The target is the head-to-tail adaptor from Eubacteriales.

Target sequence: MAYADYAFYSGTWHGTMPEADFDKWADRASLEIDRVTFDRAADAPDNMSKRLQLCCCALADQLEAWAALDAKTQAGAVASENVDGYSVSWRDGGTPAAMRADRQSVLSGICSDYLTYPENLMYTGVWRP

Starting nanobody, numbered sequentially along the chain: EVQLVESGGGVVQPGGSLRLSCAASGFTVSSRNMTWYRQAAGIERELIAAIYPLGGTQYVDSVKGRFTISRDNSENTMYLQMNSLRAEDTGLYYCATRDPSKTMKSKKYWGQGTLVTVSS

Co-folded model of the target and the binder:
Amino acid sequence: MAYADYAFYSGTWHGTMPEADFDKWADRASLEIDRVTFDRAADAPDNMSKRLQLCCCALADQLEAWAALDAKTQAGAVASENVDGYSVSWRDGGTPAAMRADRQSVLSGICSDYLTYPENLMYTGVWRP
Amino acid sequence: EVQLVESGGGVVQPGGSLRLSCAASGFTVSSRNMTWYRQAAGIERELIAAIYPLGGTQYVDSVKGRFTISRDNSENTMYLQMNSLRAEDTGLYYCATRDPSKTMKSKKYWGQGTLVTVSS
């Protein structure tokens, strides 16, 4: 169950993924929306419904793009690394943990573009003394 | 009918540990976002931990590193392992979930709560 369905993705967002691919990534995108809103997106006012749908589509496209990139990078970058259980040494840039942190920042930025107005659904943390 | 039943609360000394359970019926715990809340006297319930269908977990800063949320699909039960307990962890602990629909105002379900008291 996702914040956007394929009819919205193809007809309003004008997305290009096949339906099966979109269904997979939309579910993952919806989990990301729940994470950045700390499970509060489903409580959002009705005027946020379209923004949640748009955010879901934007995240789904981004996740698909990264999966395609990762598949090509693994295929092209694996020179002598084993592939059982999937283990890859990156030639350039940071560690796998640093890469995940960068991608989480991008997803959070996408969410901020859609989910902070007219109502701010993004969890901004806890007040600290 | 969706029902959640918490157990495992009790009295414990500072630094101690407790394991809370949330037994679910009417749905599969792995199919929904599952959450723990706590409520200290005189304040609103605070969401403190979540576990998502794909297994990702999330914690508020005040419990991160001390509490671990988990689930056992064969028992249809979610857990909260609480270590290094402090006096400020005292309160009623609730588990919660929602209907799986991502439409606005999906129904939220609560357990009855289980009391945790941390005192010397």

The structures and binding effects described here are computed predictions, and none has been measured.

Step 1. With the starting nanobody as the reference, what does T35→H / R98→K do? In the binder's CDR1, T35 rests against target D39. In CDR3, R98 forms salt bridges with target D39 and D43, hydrogen-bonds to the D39 backbone and touches A42.

Result: Predicted affinity falls sharply, and the variant has no reliable placement on the target. Lysine keeps the charge but may not reproduce arginine's spread of hydrogen bonds, while histidine may crowd target D39.

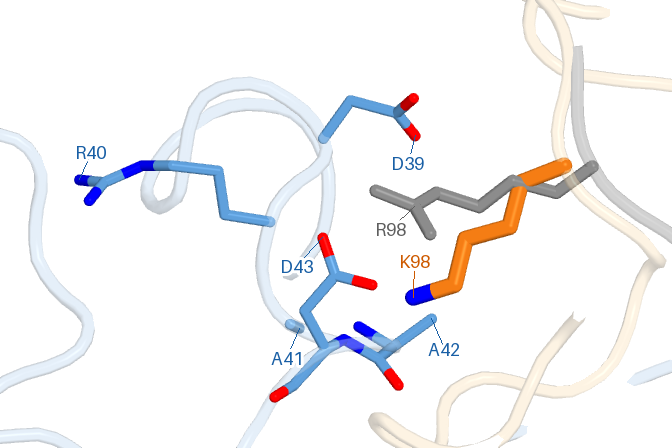
R98→K overlaid on the reference pose, with the old side chain gray, the new one orange and target residues D39 to D43 blue. Throughout, dashed lines are the polar contacts of just the one model drawn; the text goes by what most predictions agree on, which may be fewer bonds.

Step 2. How does A50→F / K102→F fare? Binder A50, in CDR2, lies against target F38, while K102 in CDR3 lies along target M1, A2 and Y3 and pairs with D34.

Result: No convincing complex emerges, and predicted affinity falls steeply. A ring may not fit where alanine sat, and phenylalanine cannot replace a salt bridge. Either swap could be responsible.

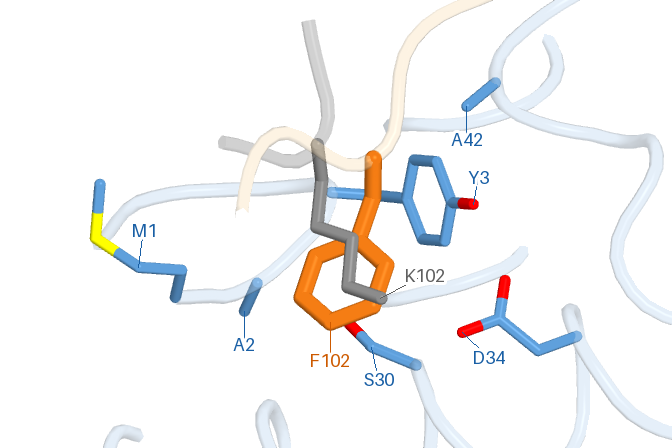
K102→F on the reference pose, near target M1, A2, Y3 and D34.

Step 3. What follows from R98→P / S101→D, both in CDR3? Binder R98 engages the target's acidic D39 and D43, whereas S101 only grazes target M1.

Result: There is a large fall in predicted affinity, with the binding position left uncertain. Removing a positive charge and adding a negative one plausibly suits this acidic surface poorly, and proline may also distort the loop.

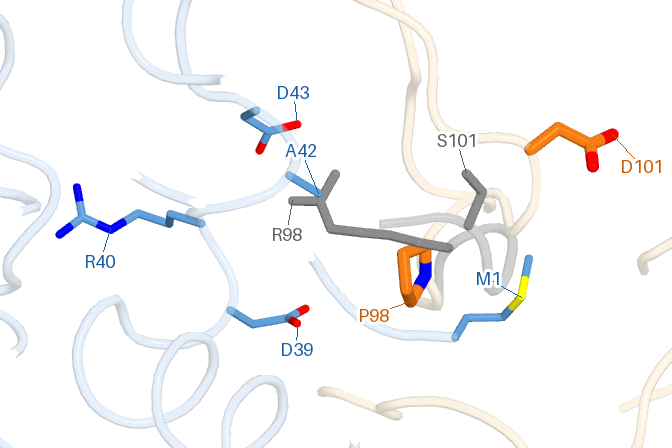
R98→P / S101→D on the reference pose, with target M1, D39 and D43.

Step 4. What happens with P100→M alone? This proline in the binder's CDR3 makes only glancing contact with target M1.

Result: Predicted affinity falls a long way, and the binder cannot be placed with confidence. So faint a contact does not explain the loss, though proline's rigid ring may help shape the loop.

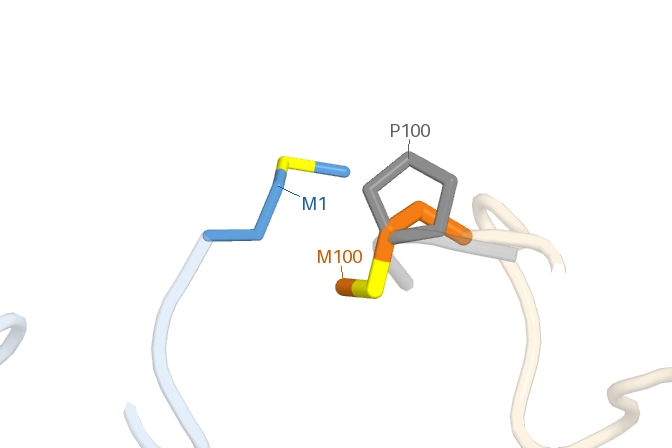
P100→M on the reference pose, beside target M1.

Step 5. How does Y52→R / R98→S compare with the reference? Binder Y52, in CDR2, leans on D34 and R35 of a target helix, and binder R98 bridges target D39 and D43.

Result: The variant lacks a dependable pose, and its predicted affinity falls heavily. Serine cannot make the salt bridges, and the new arginine might be repelled by target R35, but the two effects cannot be separated.

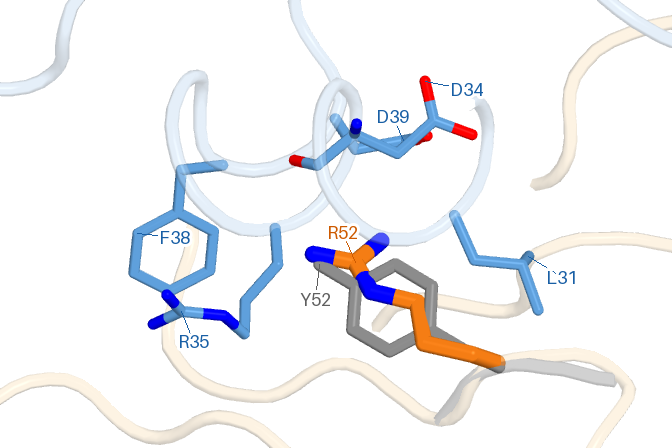
Y52→R on the reference pose, with target L31, D34, R35 and F38.

Step 6. What does P53→W do? Binder P53 sits in CDR2 against L31, a nonpolar residue on that same target helix.

Result: Predicted affinity rises, and this variant becomes the reference. W53 keeps the contact with target L31, which binder Y52 now reaches too. The gain may come from covering the leucine better, or from letting the loop settle without proline's constraint.

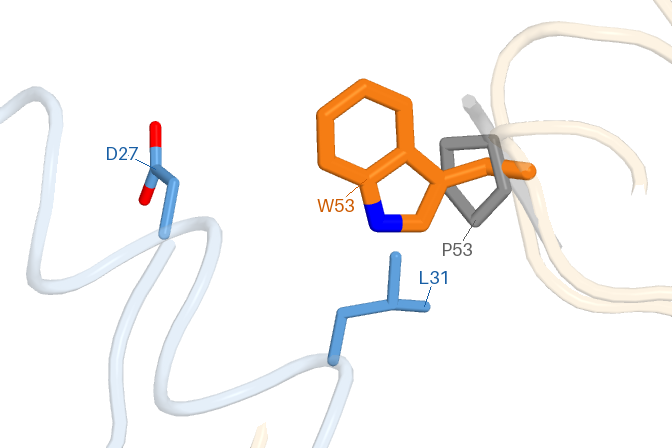
P53→W beside target D27 and L31.

Step 7. With W53 carried forward, what comes of R98→Y / K105→F? In this reference, binder R98 touches target A42 and pairs with D43. Farther along CDR3, K105 forms a salt bridge with target D46, a hydrogen bond to the A44 backbone and a backbone-to-backbone bond with A42.

Result: Predicted affinity falls sharply, with no trustworthy pose. Both swaps replace a positive charge with a neutral ring, which probably leaves the target's aspartates without partners.

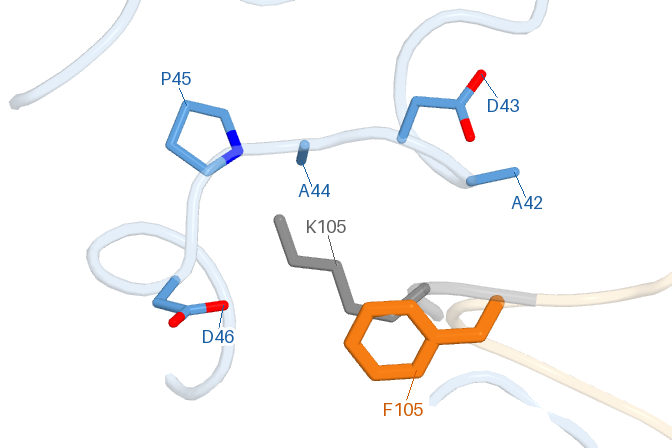
K105→F with target residues A42 to D46.

Step 8. What is the effect of T103→R? Binder T103, in CDR3, nestles against M1 and Y3 at the target's amino terminus.

Result: Predicted affinity falls, even though the arginine reaches more of the target. It adds contacts with target A2 and S30, a hydrogen bond to the M1 backbone and a salt bridge with D34. Meanwhile binder N33 loses its hydrogen bond to target D39, and binder Y52 leaves target L31. Stripping water from a charged group here may cost more than the new bonds repay.

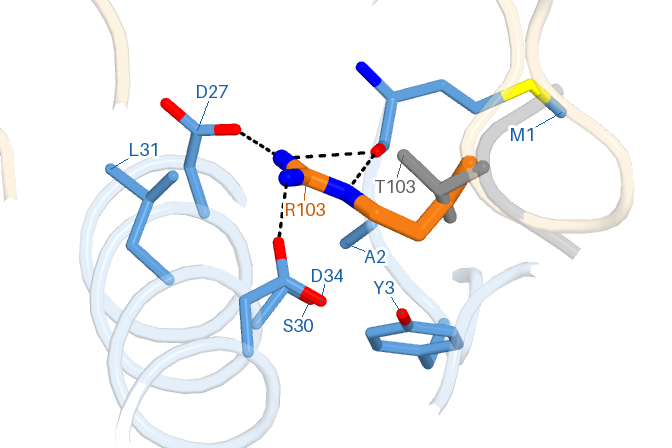
T103→R among target M1, A2, Y3, S30 and D34.

Step 9. And the combination G56→S / T103→R? Binder G56, in CDR2, has no consistent contact with the target, and T103 again starts against target M1 and Y3.

Result: Relative to the reference, predicted affinity falls here too. S56 finds no lasting partner, and R103 makes much the same contacts as before. Binder N33 loses its bonds to target D34 and D39, and binder Y52 again leaves target L31. The serine does not appear to offset the arginine's cost.

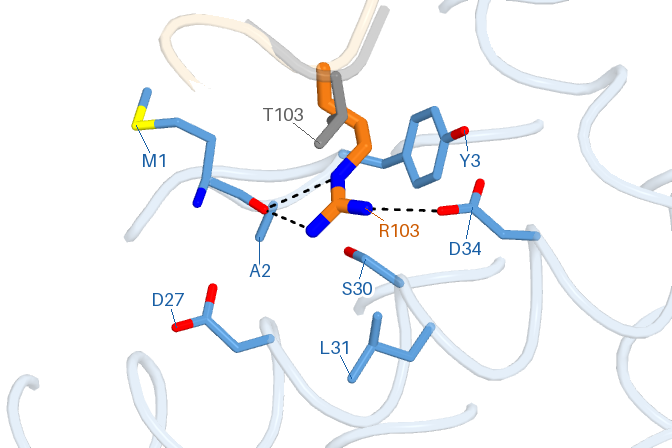
T103→R in the double variant, with target M1, Y3, S30 and D34.

Step 10. Where does L54→Y / R98→F lead? Binder L54, in CDR2, fits against target R28 and L31, while binder R98 meets target A42 and D43.

Result: A steep fall in predicted affinity comes with an unresolved pose. Phenylalanine gives up the salt bridge to target D43, and tyrosine may be too bulky for the leucine's place on the helix.

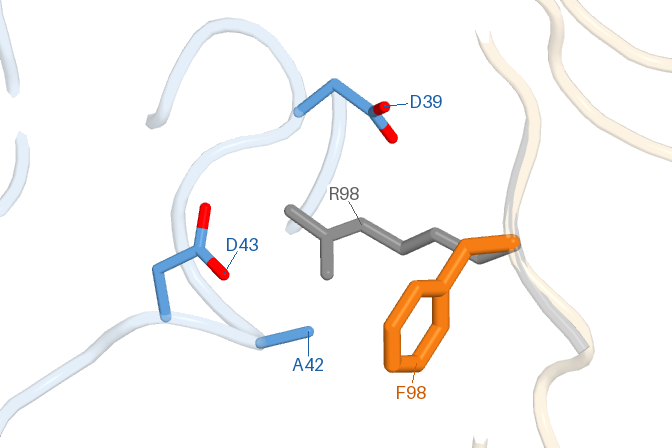
R98→F on the reference pose, with target D39, A42 and D43.

Step 11. What about L54→F / S106→V? Binder L54 contacts target R28 and L31, and S106 in CDR3 just brushes target A42.

Result: Predicted affinity falls far below the reference, and no clear binding position is found. Both aromatic swaps at position 54 accompany large losses, hinting that leucine's shape fits better. Neither is tested alone, however, and valine could instead disturb CDR3.

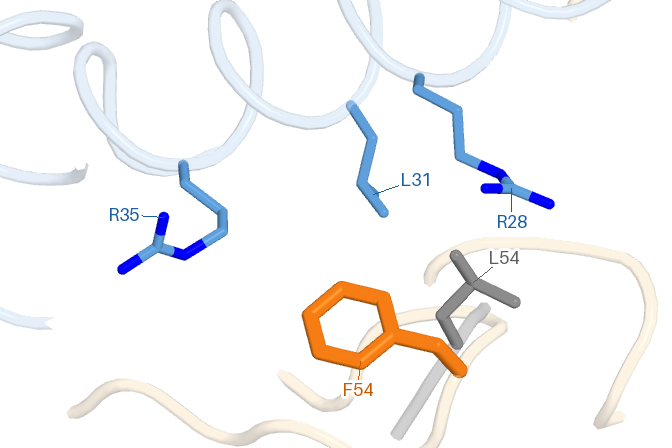
L54→F on the reference pose, with target R28, L31 and R35.

Step 12. What does K105→S do by itself? Binder K105 bonds to the target backbone at A42 and A44 and pairs its charge with D46.

Result: Predicted affinity falls sharply, and the binder shifts on the target. S105 holds no steady contact, and binder T35 leaves target D39. Binder N33 trades its bonds with target D34 and D39 for contact with L31 and a bond to its backbone, while framework L47 reaches target W127. This single swap suggests that the lysine anchors CDR3 and helps orient the whole nanobody.

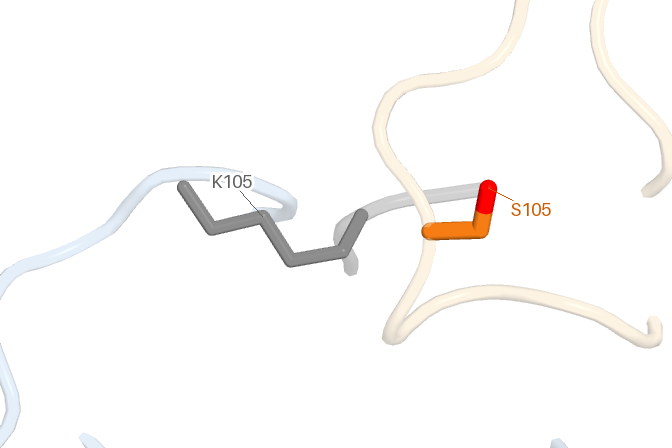
K105→S with the old binder overlaid on the new pose and no target residue near enough to draw.

Step 13. How does K102→V / K105→W turn out? In the current reference, binder K102 only skims target M1, while K105 engages target A42, A44 and D46.

Result: The complex cannot be modelled confidently, and predicted affinity falls greatly. Given step 12, losing K105 could be explanation enough, so little can be concluded about valine at 102.

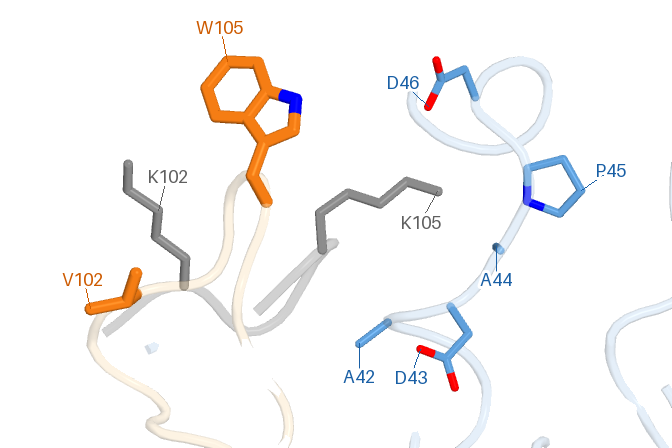
K102→V / K105→W on the reference pose, with target residues A42 to D46.

Step 14. What is the outcome of W53→V / T103→W? Binder W53 lies against target L31, and binder T103 against target M1 and Y3.

Result: Predicted affinity rises, and both swaps pass into the new reference. V53 still touches target L31, while W103 spreads across target M1, A2, Y3, S30, L31 and D34. Binder L54 gains contact with target E32 and R35, and its backbone hydrogen-bonds to R35.

Binder N33 loses its bonds to target D34 and D39, and binder Y52 leaves target L31, so those contacts seem dispensable. The contrast with arginine suggests that position 103 welcomes bulk when it is uncharged, although the credit cannot be divided between the two swaps.

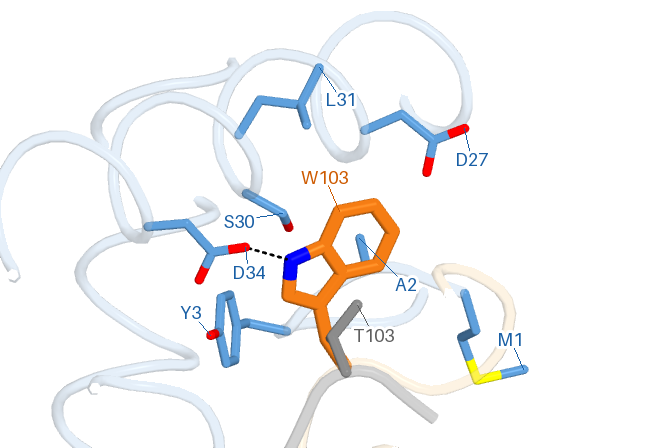
T103→W among target M1, A2, Y3, S30, L31 and D34.

Step 15. With V53 and W103 in place, what does Q58→F / R98→H do? Binder Q58, in CDR2, rests on target F38. Binder R98 once more bridges target D39 and D43, bonds to the D39 backbone and touches A42.

Result: Predicted affinity falls steeply, leaving no credible pose. Histidine is shorter than arginine and mostly neutral, so it probably cannot hold both aspartates. The phenylalanine's share is unknown.

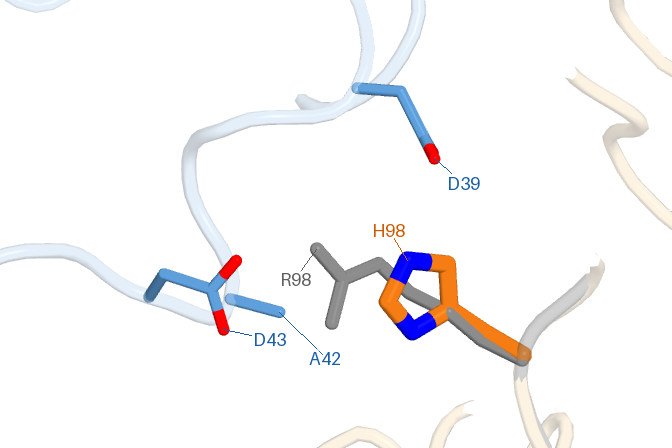
R98→H on the reference pose, with target D39, A42 and D43.

Step 16. How does the binder respond to G55→N? This CDR2 glycine hydrogen-bonds through its backbone to target R35.

Result: The fall in predicted affinity is large, and the placement becomes unreliable. Asparagine could in principle make the same backbone bond, so the loop may need a turn that favors glycine, or may have no room for a side chain.

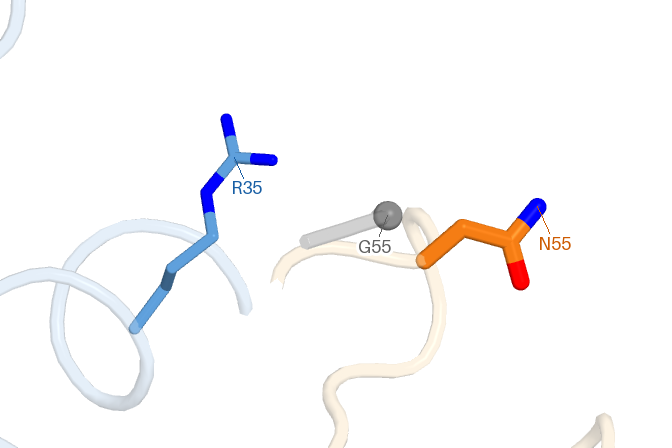
G55→N on the reference pose, beside target R35.

Step 17. What does R98→H / K105→F bring? Binder R98 pairs with target D39 and D43, and binder K105 pairs with target D46 while bonding to the backbone of A42 and A44.

Result: Predicted affinity falls heavily, with no well-defined complex. As in step 7, the likely cause is the loss of both positive charges facing this acidic stretch.

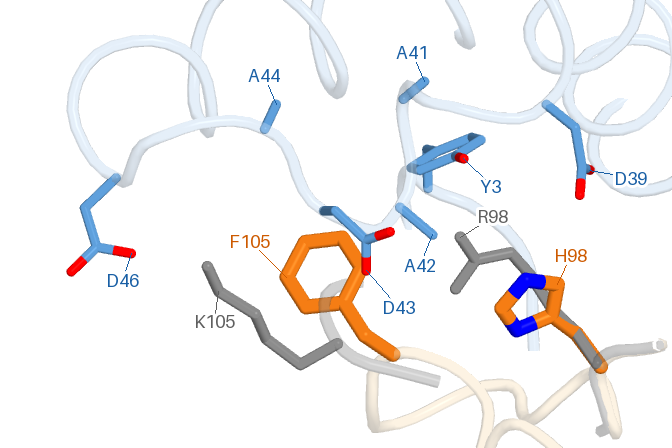
R98→H / K105→F on the reference pose, with target D39, A42, D43, A44 and D46.

The best design in the series is the step 14 variant, which differs from the start by P53→V / T103→W. Its predicted affinity is far higher than the starting nanobody's, and its interface is modelled with moderate confidence.

Final sequence: EVQLVESGGGVVQPGGSLRLSCAASGFTVSSRNMTWYRQAAGIERELIAAIYVLGGTQYVDSVKGRFTISRDNSENTMYLQMNSLRAEDTGLYYCATRDPSKWMKSKKYWGQGTLVTVSS

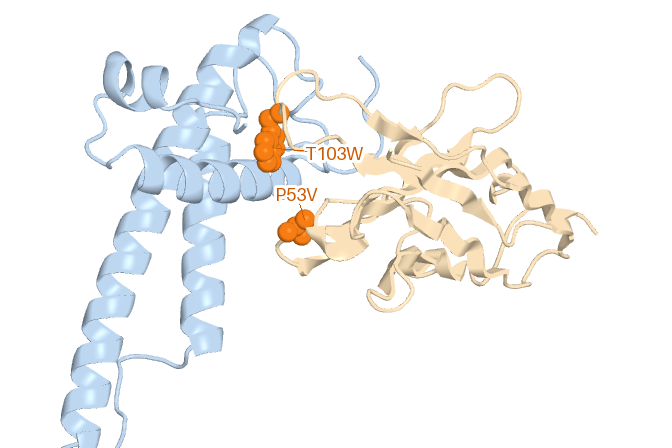
The final complex, with the target pale blue, the binder pale orange and the changed side chains V53 and W103 as orange spheres.

Against the target's acidic D39, D43 and D46, the predictions favor long, positive side chains in CDR3: R98 and K105, joined in the final model by K108. The evidence for K105 includes a single swap. Every replacement of R98 accompanies a large predicted loss, but always alongside another change.

Around target L31 and the amino terminus, they favor nonpolar packing, best supplied here by binder V53, L54 and W103 together. Binder M104 adds contact with target Y3 and L52, and binder Y52 lies against target R35. Target F38 is cradled by binder L47, A50, Q58 and V60, none of which is varied alone.

The predictions also favor keeping binder G55 and P100, probably for the loop shapes they allow. They argue against removing the charges at binder positions 98 and 105 and against arginine at 103, despite its extra bonds. More tentatively, since these come only in paired swaps, they discourage aromatic rings at 50, 54 and 58.